The target is Cupin 2 conserved barrel domain protein from Natrinema.

Target sequence: MTEPLLRRGADLEYETVDAADGLEKAVLLNDDHGAPTFAIRRFVLEPGAEVPKHTNDVEHEQYVLAGEYTVGLEDEEYEVEAGDSLLIPAGTVHWYRNESDRPGAFICAVPNGDDEIELLE

Starting nanobody, numbered sequentially along the chain: QVQLQESGGGLVQAGGSLRLSCAASGSTLSGYDNGWYRQAPGKEREFVATIFLEVLKFYADSVKGRFTISRDNAKNTVYLQMNSLKPEDTAVYYCAVDRLYSSIYSSEPDYWGQGTQVTVSS

A model of the two together, with the target as the first chain:
Amino acid sequence: MTEPLLRRGADLEYETVDAADGLEKAVLLNDDHGAPTFAIRRFVLEPGAEVPKHTNDVEHEQYVLAGEYTVGLEDEEYEVEAGDSLLIPAGTVHWYRNESDRPGAFICAVPNGDDEIELLE
Amino acid sequence: QVQLQESGGGLVQAGGSLRLSCAASGSTLSGYDNGWYRQAPGKEREFVATIFLEVLKFYADSVKGRFTISRDNAKNTVYLQMNSLKPEDTAVYYCAVDRLYSSIYSSEPDYWGQGTQVTVSS
């Protein structure tokens, strides 16, 4: 069994998400760190970021950490701000747009395993 | 209460360089996201650069490749290195901070400095 682990925010490594414009991703904790059930990730929406419509095979629970941006959920648009929470069930069409000149960020929890993403363009 | 004081502004010829400094007191900069903004006469204040979530750096399109933001935690100071300056960079430059991992909203910075004038002559 894996030992307890602390990861410092300053040591996080972000990767650009190729499927989106201006989306950065850091894995905070997942099964590579010994977490057996779910992963926690942090996403950053650069100023002007656009994440296209897509679906996922698993549910996503999200907490808005910073900023203000637009989230599309099916046919509805919502403006979210720091402190808000979202549930995105598996198969739900969603997208993001950060029209602000300041970055936005959210924490995202997902079950471990394959998270197949289907872009809808 | 954090207090921010900018310095390093002045008059410079087009194509020249300046380095702005923002010294913080009353609190450490490492507990904040740090940014630079500017305001030209008769115009709205605009975003220039930020250090976000401790590690990510973002820049306005108008300054990408020319300006570099950095922070020295030991000196409790954030810098803006401005290269290849143009007359349209003329403005009062402000440093500003947002509390890290906080708060009710983040549509605008929590604390502002007094500003430092940068004038770029042609």
């Amino acid at each position: 069994m894996t030992e307890p682990l602390l990861r410092r925010g300053a040591d996080l490594e972000y990767e650009t998400v190729d499927a989106a414009d201006g989306l950065e991703k850091a894995v905070l904790l997942n099964d590579d760190h010994g977490a057996p059930t779910f992963a926690i990730r942090r996403f950053v929406l650069e100023p002007g970021a656009e994440v296209p419509k897509h679906t996922n095979d698993v549910e996503h629970e999200q907490y808005v950490l910073a900023g203000e941006y637009t989230v599309g959920l099916e046919d509805e648009e919502y403006e979210v701000e720091a402190g808000d929470s979202l549930l995105i069930p598996a198969g739900t069409v969603h997208w993001y747009r950060n029209e602000s000149d300041r970055p936005g960020a959210f924490i995202c929890a997902v079950p471990n395993g394959d998270d197949e993403i289907e872009l809808l363009e | 209460q954090v207090q921010l004081q900018e310095s390093g502004g002045g008059l410079v010829q087009a194509g020249g360089s300046l380095r702005l400094s923002c010294a913080a007191s009353g609190s450490t900069l490492s507990g904040y996201d740090n940014g630079w903004y500017r305001q030209a006469p008769g115009k709205e204040r605009e975003f220039v650069a930020t250090i976000f979530l401790e590690v990510l750096k973002f820049y306005a399109d108008s300054v990408k490749g020319r300006f570099t933001i950095s922070r020295d935690n030991a000196k409790n100071t954030v810098y803006l290195q401005m290269n290849s300056l143009k007359p349209e960079d003329t403005a009062v430059y402000y440093c500003a901070v947002d509390r890290l991992y906080s708060s009710i909203y983040s549509s605008e910075p929590d604390y502002w400095g007094q500003g430092t004038q940068v004038t770029v002559s042609s």

Every structure described here is a computed model of the nanobody with its target, and every binding outcome is a prediction from those models.

## Mutant 1: F58Y/S106G

F58Y/S106G is predicted to bind worse than the starting design. Before substitution, F58 in CDR2 lies against target V44, E46, P47 and P103, while the backbone of S106 in CDR3 hydrogen-bonds to target R102. The mutant cannot be placed reliably on the target. Either the added hydroxyl or a more flexible CDR3 could be responsible.

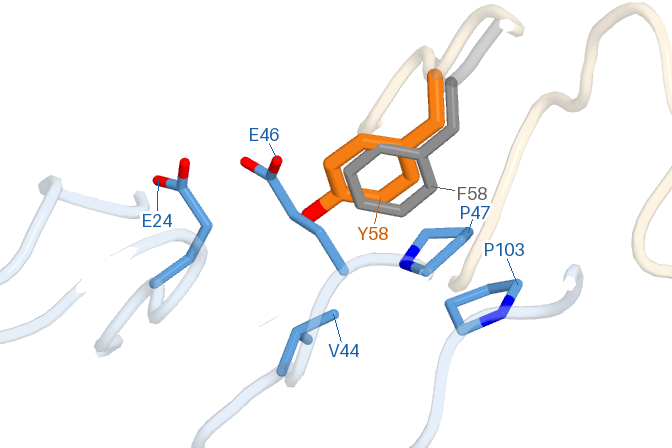
F58Y near target V44, E46, P47 and P103, with the old side chain gray, the new one orange and target residues blue. Each close-up shows one of several predicted models, with close polar atoms joined by dashes; the text follows the consensus of the predictions, so the two can differ.

## Mutant 2: S103G/I104V

S103G/I104V leaves predicted binding about the same. In CDR3, S103 only grazes target A82, and G103, I104 and V104 make no lasting contact. Trimming these side chains seems to cost little and gain little, and the starting design stays.

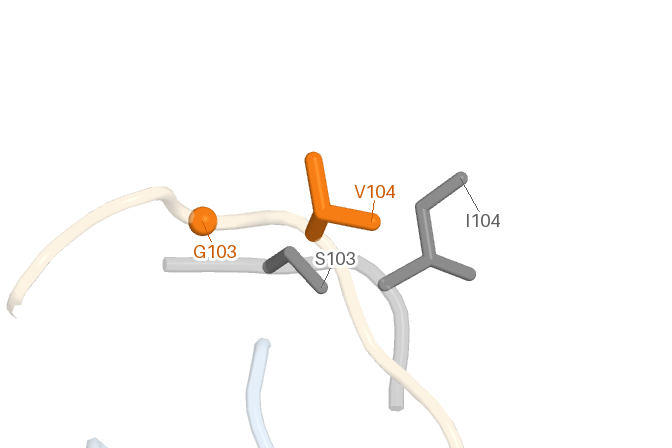
S103G and I104V, with no target residue close enough to draw.

## Mutant 3: F52Y/S107E

F52Y/S107E is predicted to diminish binding. F52 in CDR2 rests on a nonpolar patch of target V44, A66, P103, G104 and A105, and the backbone of S107 in CDR3 hydrogen-bonds to target R102. The mutant's position is uncertain. A hydroxyl may suit that patch poorly, but the glutamate could also be the cause.

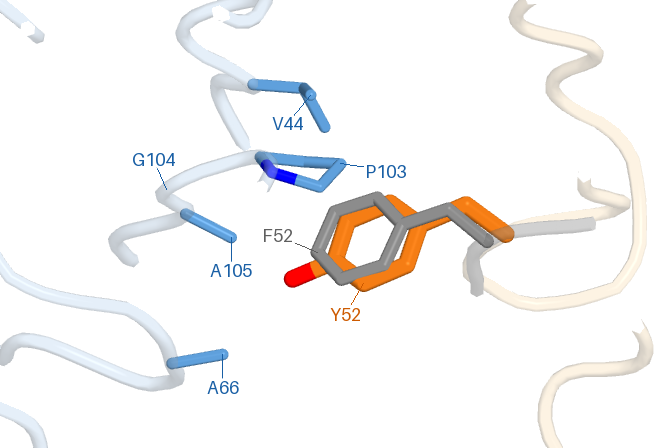
F52Y near target V44, A66, P103, G104 and A105.

## Mutant 4: F58I

With F58I, the nanobody is predicted to bind far better. Isoleucine keeps the contacts with target E46 and P103 but gives up V44 and P47, and binder S107 loses its hydrogen bond to target R102. These losses do not explain the gain, though a compact, branched side chain may let CDR2 seat more comfortably than a ring does. This mutant becomes the best design so far.

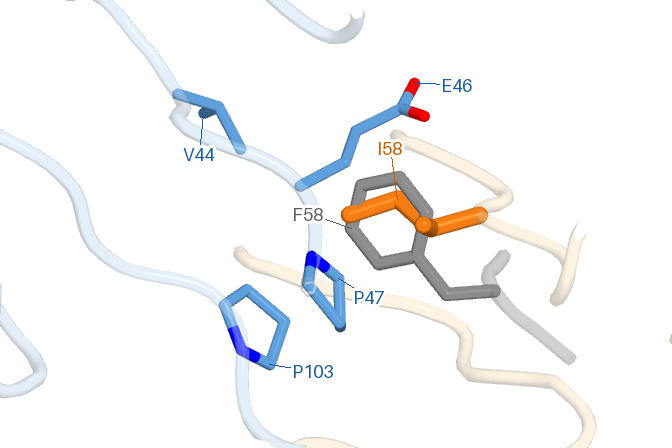
F58I near target V44, E46, P47 and P103.

## Mutant 5: E54L/V55Y

E54L/V55Y is predicted to bind far worse than the F58I design. In CDR2, E54 touches target G9 and A10 and hydrogen-bonds to the A10 backbone, while V55 sits against target A10 and Y14. No dependable binding position emerges for the mutant. The pair removes a polar side chain and adds bulk beside a short target helix, and either could matter.

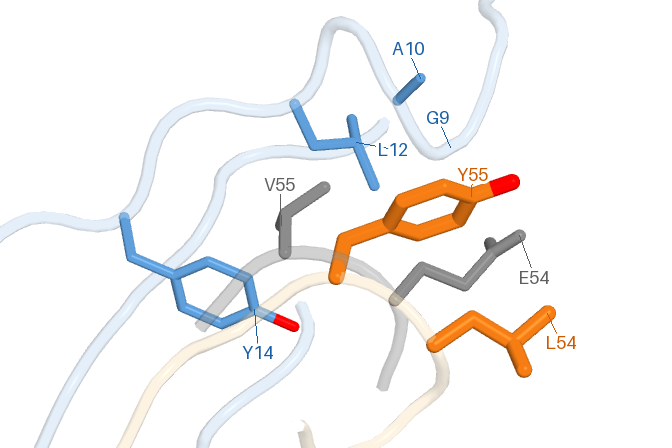
E54L and V55Y near target G9, A10, L12 and Y14.

## Mutant 6: L56N

L56N is predicted to diminish binding sharply. L56 in CDR2 nestles against target Y14, E24 and V44, whereas the asparagine mutant has no well-defined placement. A shorter, polar amide is probably a poor replacement for leucine against the tyrosine ring and valine.

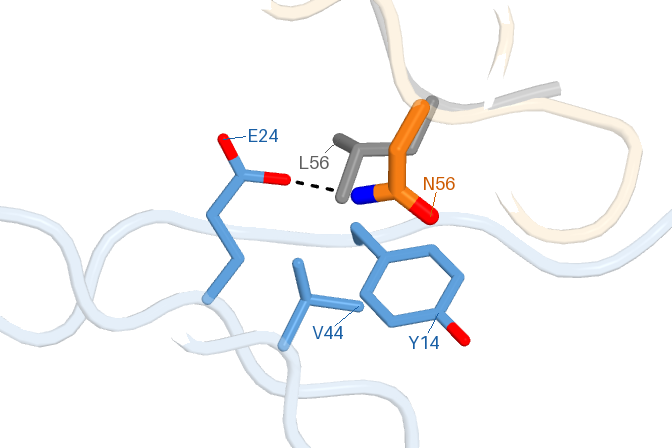
L56N near target Y14, E24 and V44.

## Mutant 7: V55Y

V55Y alone is predicted to bind far worse. Valine fits against target A10 and Y14, and with tyrosine the modeled complex becomes unreliable, perhaps because the ring is too large for the space. This substitution is enough to account for mutant 5, leaving the effect of E54L unknown.

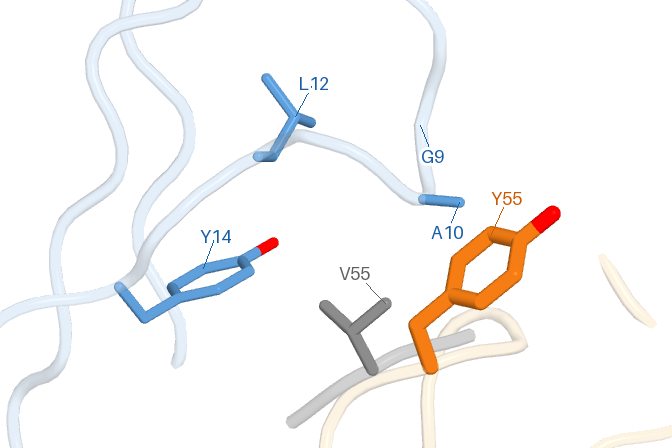
V55Y near target G9, A10, L12 and Y14.

## Mutant 8: L56P

For L56P, the prediction is much worse binding. Leucine's contacts with target Y14, E24 and V44 give way to an uncertain placement. Proline has less reach and constrains the backbone, so it may both vacate this patch and distort CDR2.

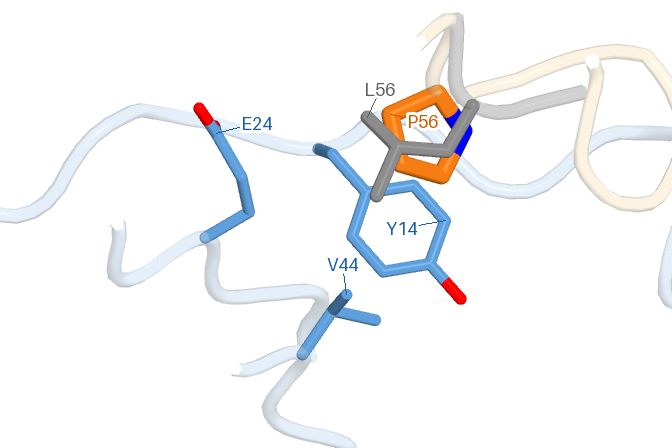
L56P, laid onto the earlier design's pose, near target Y14, E24 and V44.

## Mutant 9: F52Y/S106G

F52Y/S106G is predicted to bind worse than the best design so far. Y52 retains target V44, P103 and A105, but both it and binder Y105 lose touch with target A66. G106 preserves the backbone hydrogen bond to target R102, which needs no side chain. The contacts hint that the hydroxyl disturbs the nonpolar patch, although neither substitution is tested alone.

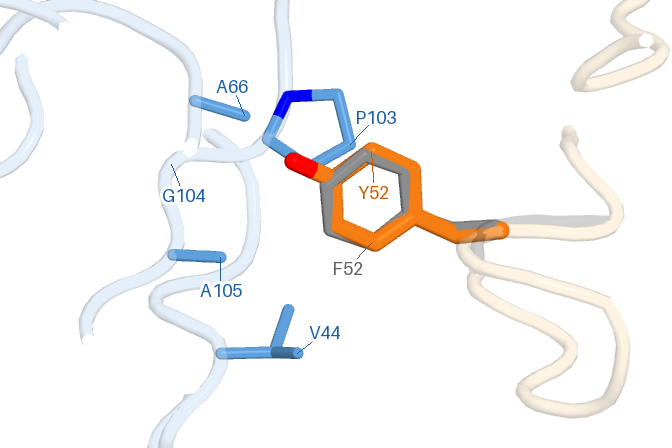
F52Y near target V44, A66, P103, G104 and A105.

## Mutant 10: I104N

I104N is predicted to boost binding. Neither side chain at this CDR3 position makes sustained contact with the target, but framework Y37 now meets target R102. The benefit is probably indirect: asparagine may favor a different loop shape or suit an exposed position better. The best design so far now carries F58I/I104N.

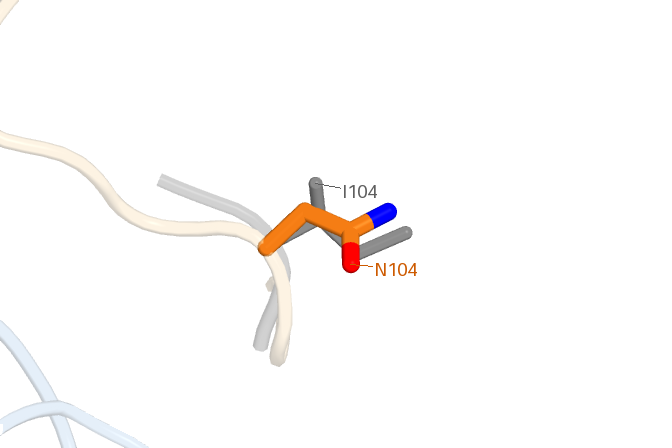
I104N, with no target residue close enough to draw.

## Mutant 11: Y105S

Y105S makes little difference to predicted binding. Y105 in CDR3 lies against target A66, G67 and R102, and serine keeps none of these contacts. The ring apparently contributes little overall despite being at the interface. The substitution is not carried forward.

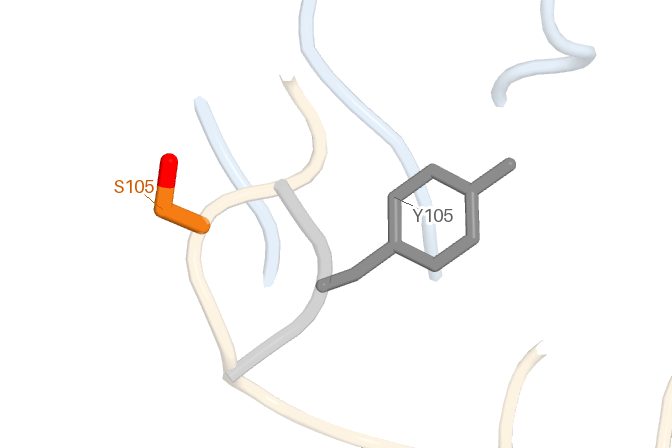
Y105S, with the old binder laid onto the new pose and no target residue close enough to draw.

## Mutant 12: L53V

The L53V mutant is predicted to bind much worse. L53 in CDR2 reaches target R42 and L65, while the valine mutant cannot be positioned with confidence. Both residues are nonpolar, so shape is the likely issue: valine is shorter and branches next to the backbone.

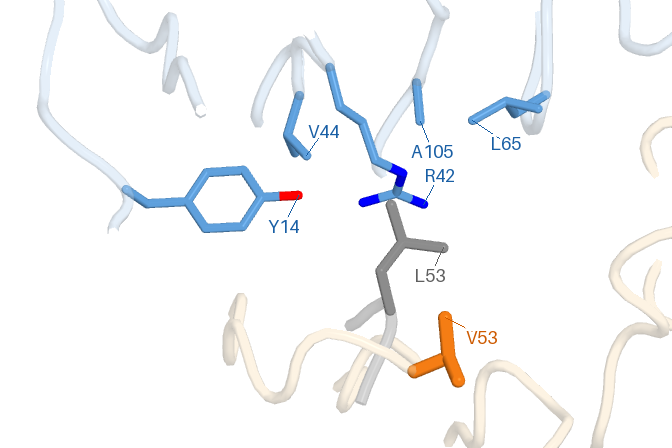
L53V near target Y14, R42, V44, L65 and A105.

## Mutant 13: I58F

I58F, a return to the starting residue, is predicted to diminish binding greatly. The ring regains target V44 and P47 and binder T50 meets target P103, but binder Y37 loses target R102. As in mutant 4, the broader contact of phenylalanine goes with the poorer prediction, suggesting that the ring compromises the overall fit.

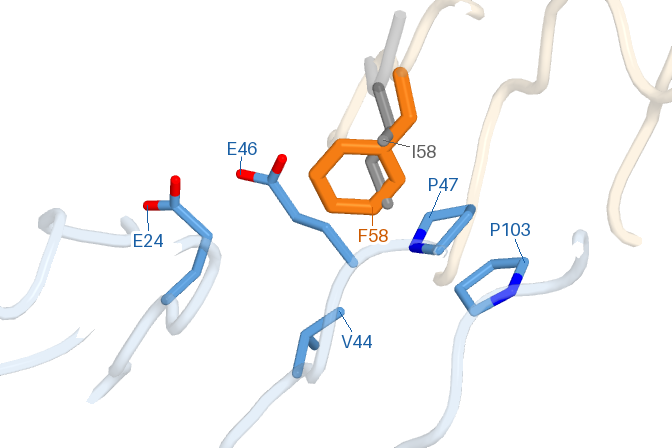
I58F near target E24, V44, E46, P47 and P103.

## Mutant 14: L56M

L56M is predicted to bind worse. Methionine touches the same target residues as leucine, Y14, E24 and V44, so the contacts do not explain the drop. The penalty is smaller than with asparagine or proline, suggesting that nonpolar reach matters and that leucine's branched, less flexible shape adds something further.

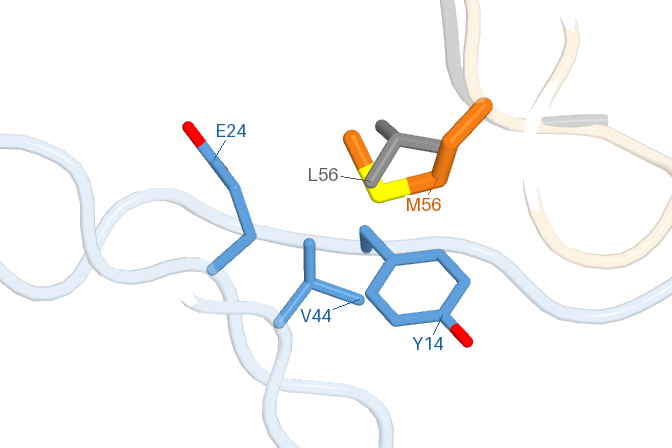
L56M near target Y14, E24 and V44.

## Mutant 15: S103G/Y105R

S103G/Y105R is predicted to bind better. Where S103 only brushes target A82, G103 forms a backbone-to-backbone hydrogen bond with target G67. Position 105 leaves target A66, G67 and R102, and its arginine lies along target A82 and hydrogen-bonds to that residue's backbone. Elsewhere, binder F52, L53 and P109 lose contact with target G104, L65 and R102, respectively.

Glycine may let CDR3 approach closely while arginine reaches a backbone carbonyl. S103G forms no such bond in mutant 2, so its role seems to depend on its neighbors, and neither substitution can take sole credit. Both join F58I/I104N in the best design so far.

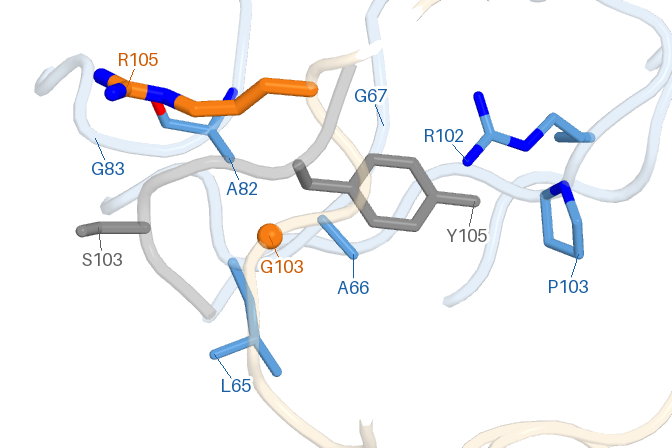
S103G and Y105R near target L65, A66, G67, A82, G83, R102 and P103.

## Mutant 16: G103N

G103N is predicted to diminish binding. Asparagine loses the hydrogen bond to target G67 and only skims target Y63, while binder R105 no longer rests on target A82. Binder L53 regains target L65 and binder S107 again bonds to target R102, apparently without compensating. A side chain here may obstruct the close approach that glycine allows.

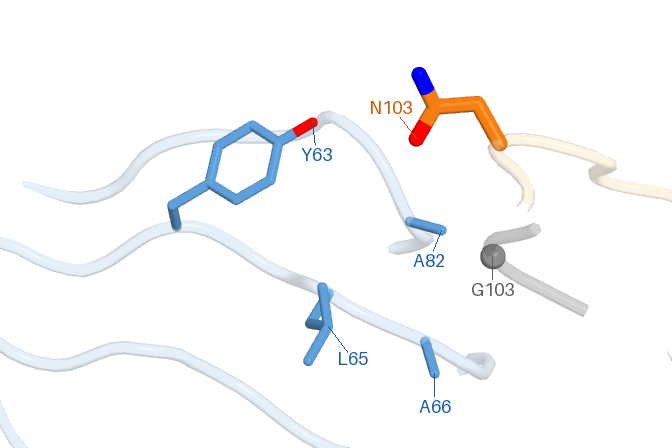
G103N near target Y63, L65, A66 and A82.

## Mutant 17: D98S

With D98S, predicted binding is far worse. D98 in CDR3 forms a salt bridge with target R102, whereas uncharged serine makes no persistent contact. Binder E54 and G103 also lose their hydrogen bonds to target A10 and G67. Binder R105 shifts from target A82 to a salt bridge with E81, and binder L53 regains target L65. Such widespread changes suggest that the D98 salt bridge helps orient the whole nanobody.

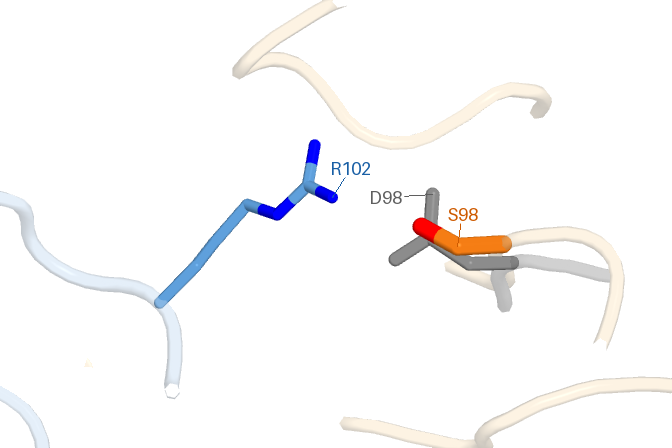
D98S near target R102.

## Mutant 18: L100M

L100M is predicted to bind worse. Neither leucine nor methionine at this CDR3 position stays in touch with the target, so direct contacts offer no explanation. Leucine may help hold the loop's shape, and it is retained.

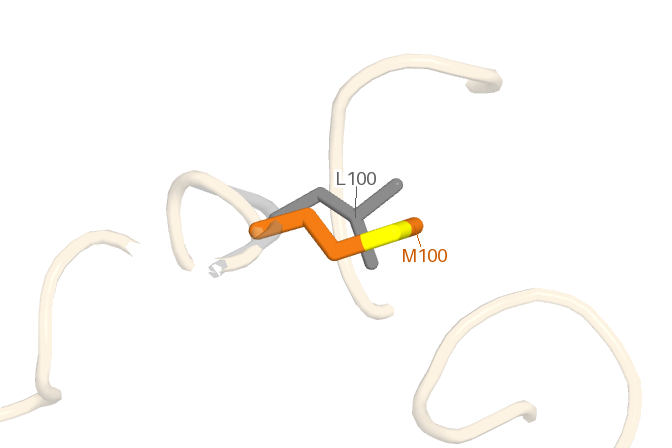
L100M, with no target residue close enough to draw.

## What the predictions favor

The best design overall is mutant 15, carrying F58I/S103G/I104N/Y105R. It is predicted to bind far better than the starting nanobody, with moderate confidence in the modeled interface.

Final sequence: QVQLQESGGGLVQAGGSLRLSCAASGSTLSGYDNGWYRQAPGKEREFVATIFLEVLKIYADSVKGRFTISRDNAKNTVYLQMNSLKPEDTAVYYCAVDRLYSGNRSSEPDYWGQGTQVTVSS

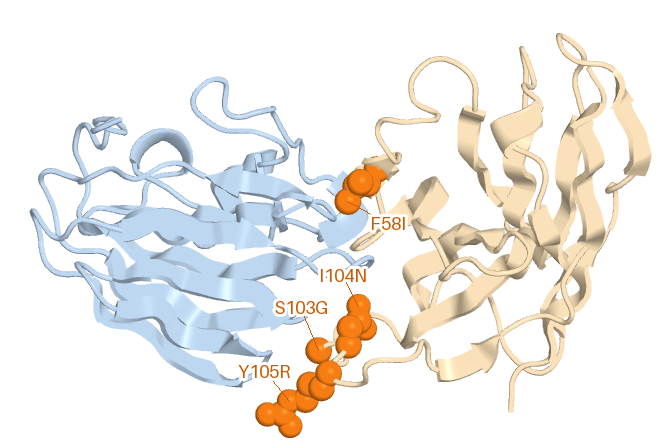
The final complex, with the target pale blue, the binder pale orange and side chains that differ from the start as orange spheres.

In CDR2, the predictions favor nonpolar side chains of particular shapes: leucine at 53 against target R42, compact valine at 55 against target A10 and Y14, leucine at 56 against target Y14, E24 and V44, and isoleucine at 58 against target E46 and P103. F52 covers target V44, P103 and A105, and E54 bonds to the target A10 backbone, though neither is tested in isolation.

In CDR3, they favor an acidic side chain at 98 to pair with target R102, which also bonds to the backbone of binder S106. Glycine at 103 together with arginine at 105 engages the target backbone at G67 and A82. Away from direct contact, asparagine is preferred at 104 and leucine at 100. Binder Y101 touches target L65, while framework Y37 and F47 add packing and framework R45 and K64 form salt bridges with target D101 and E46, but these positions remain untested.

The predictions argue against tyrosine at 55, phenylalanine at 58, a shorter side chain at 53, asparagine, proline or methionine at 56, asparagine at 103, and loss of the charge at 98. Overall, they favor a closely fitted nonpolar CDR2 and a CDR3 anchored on target R102.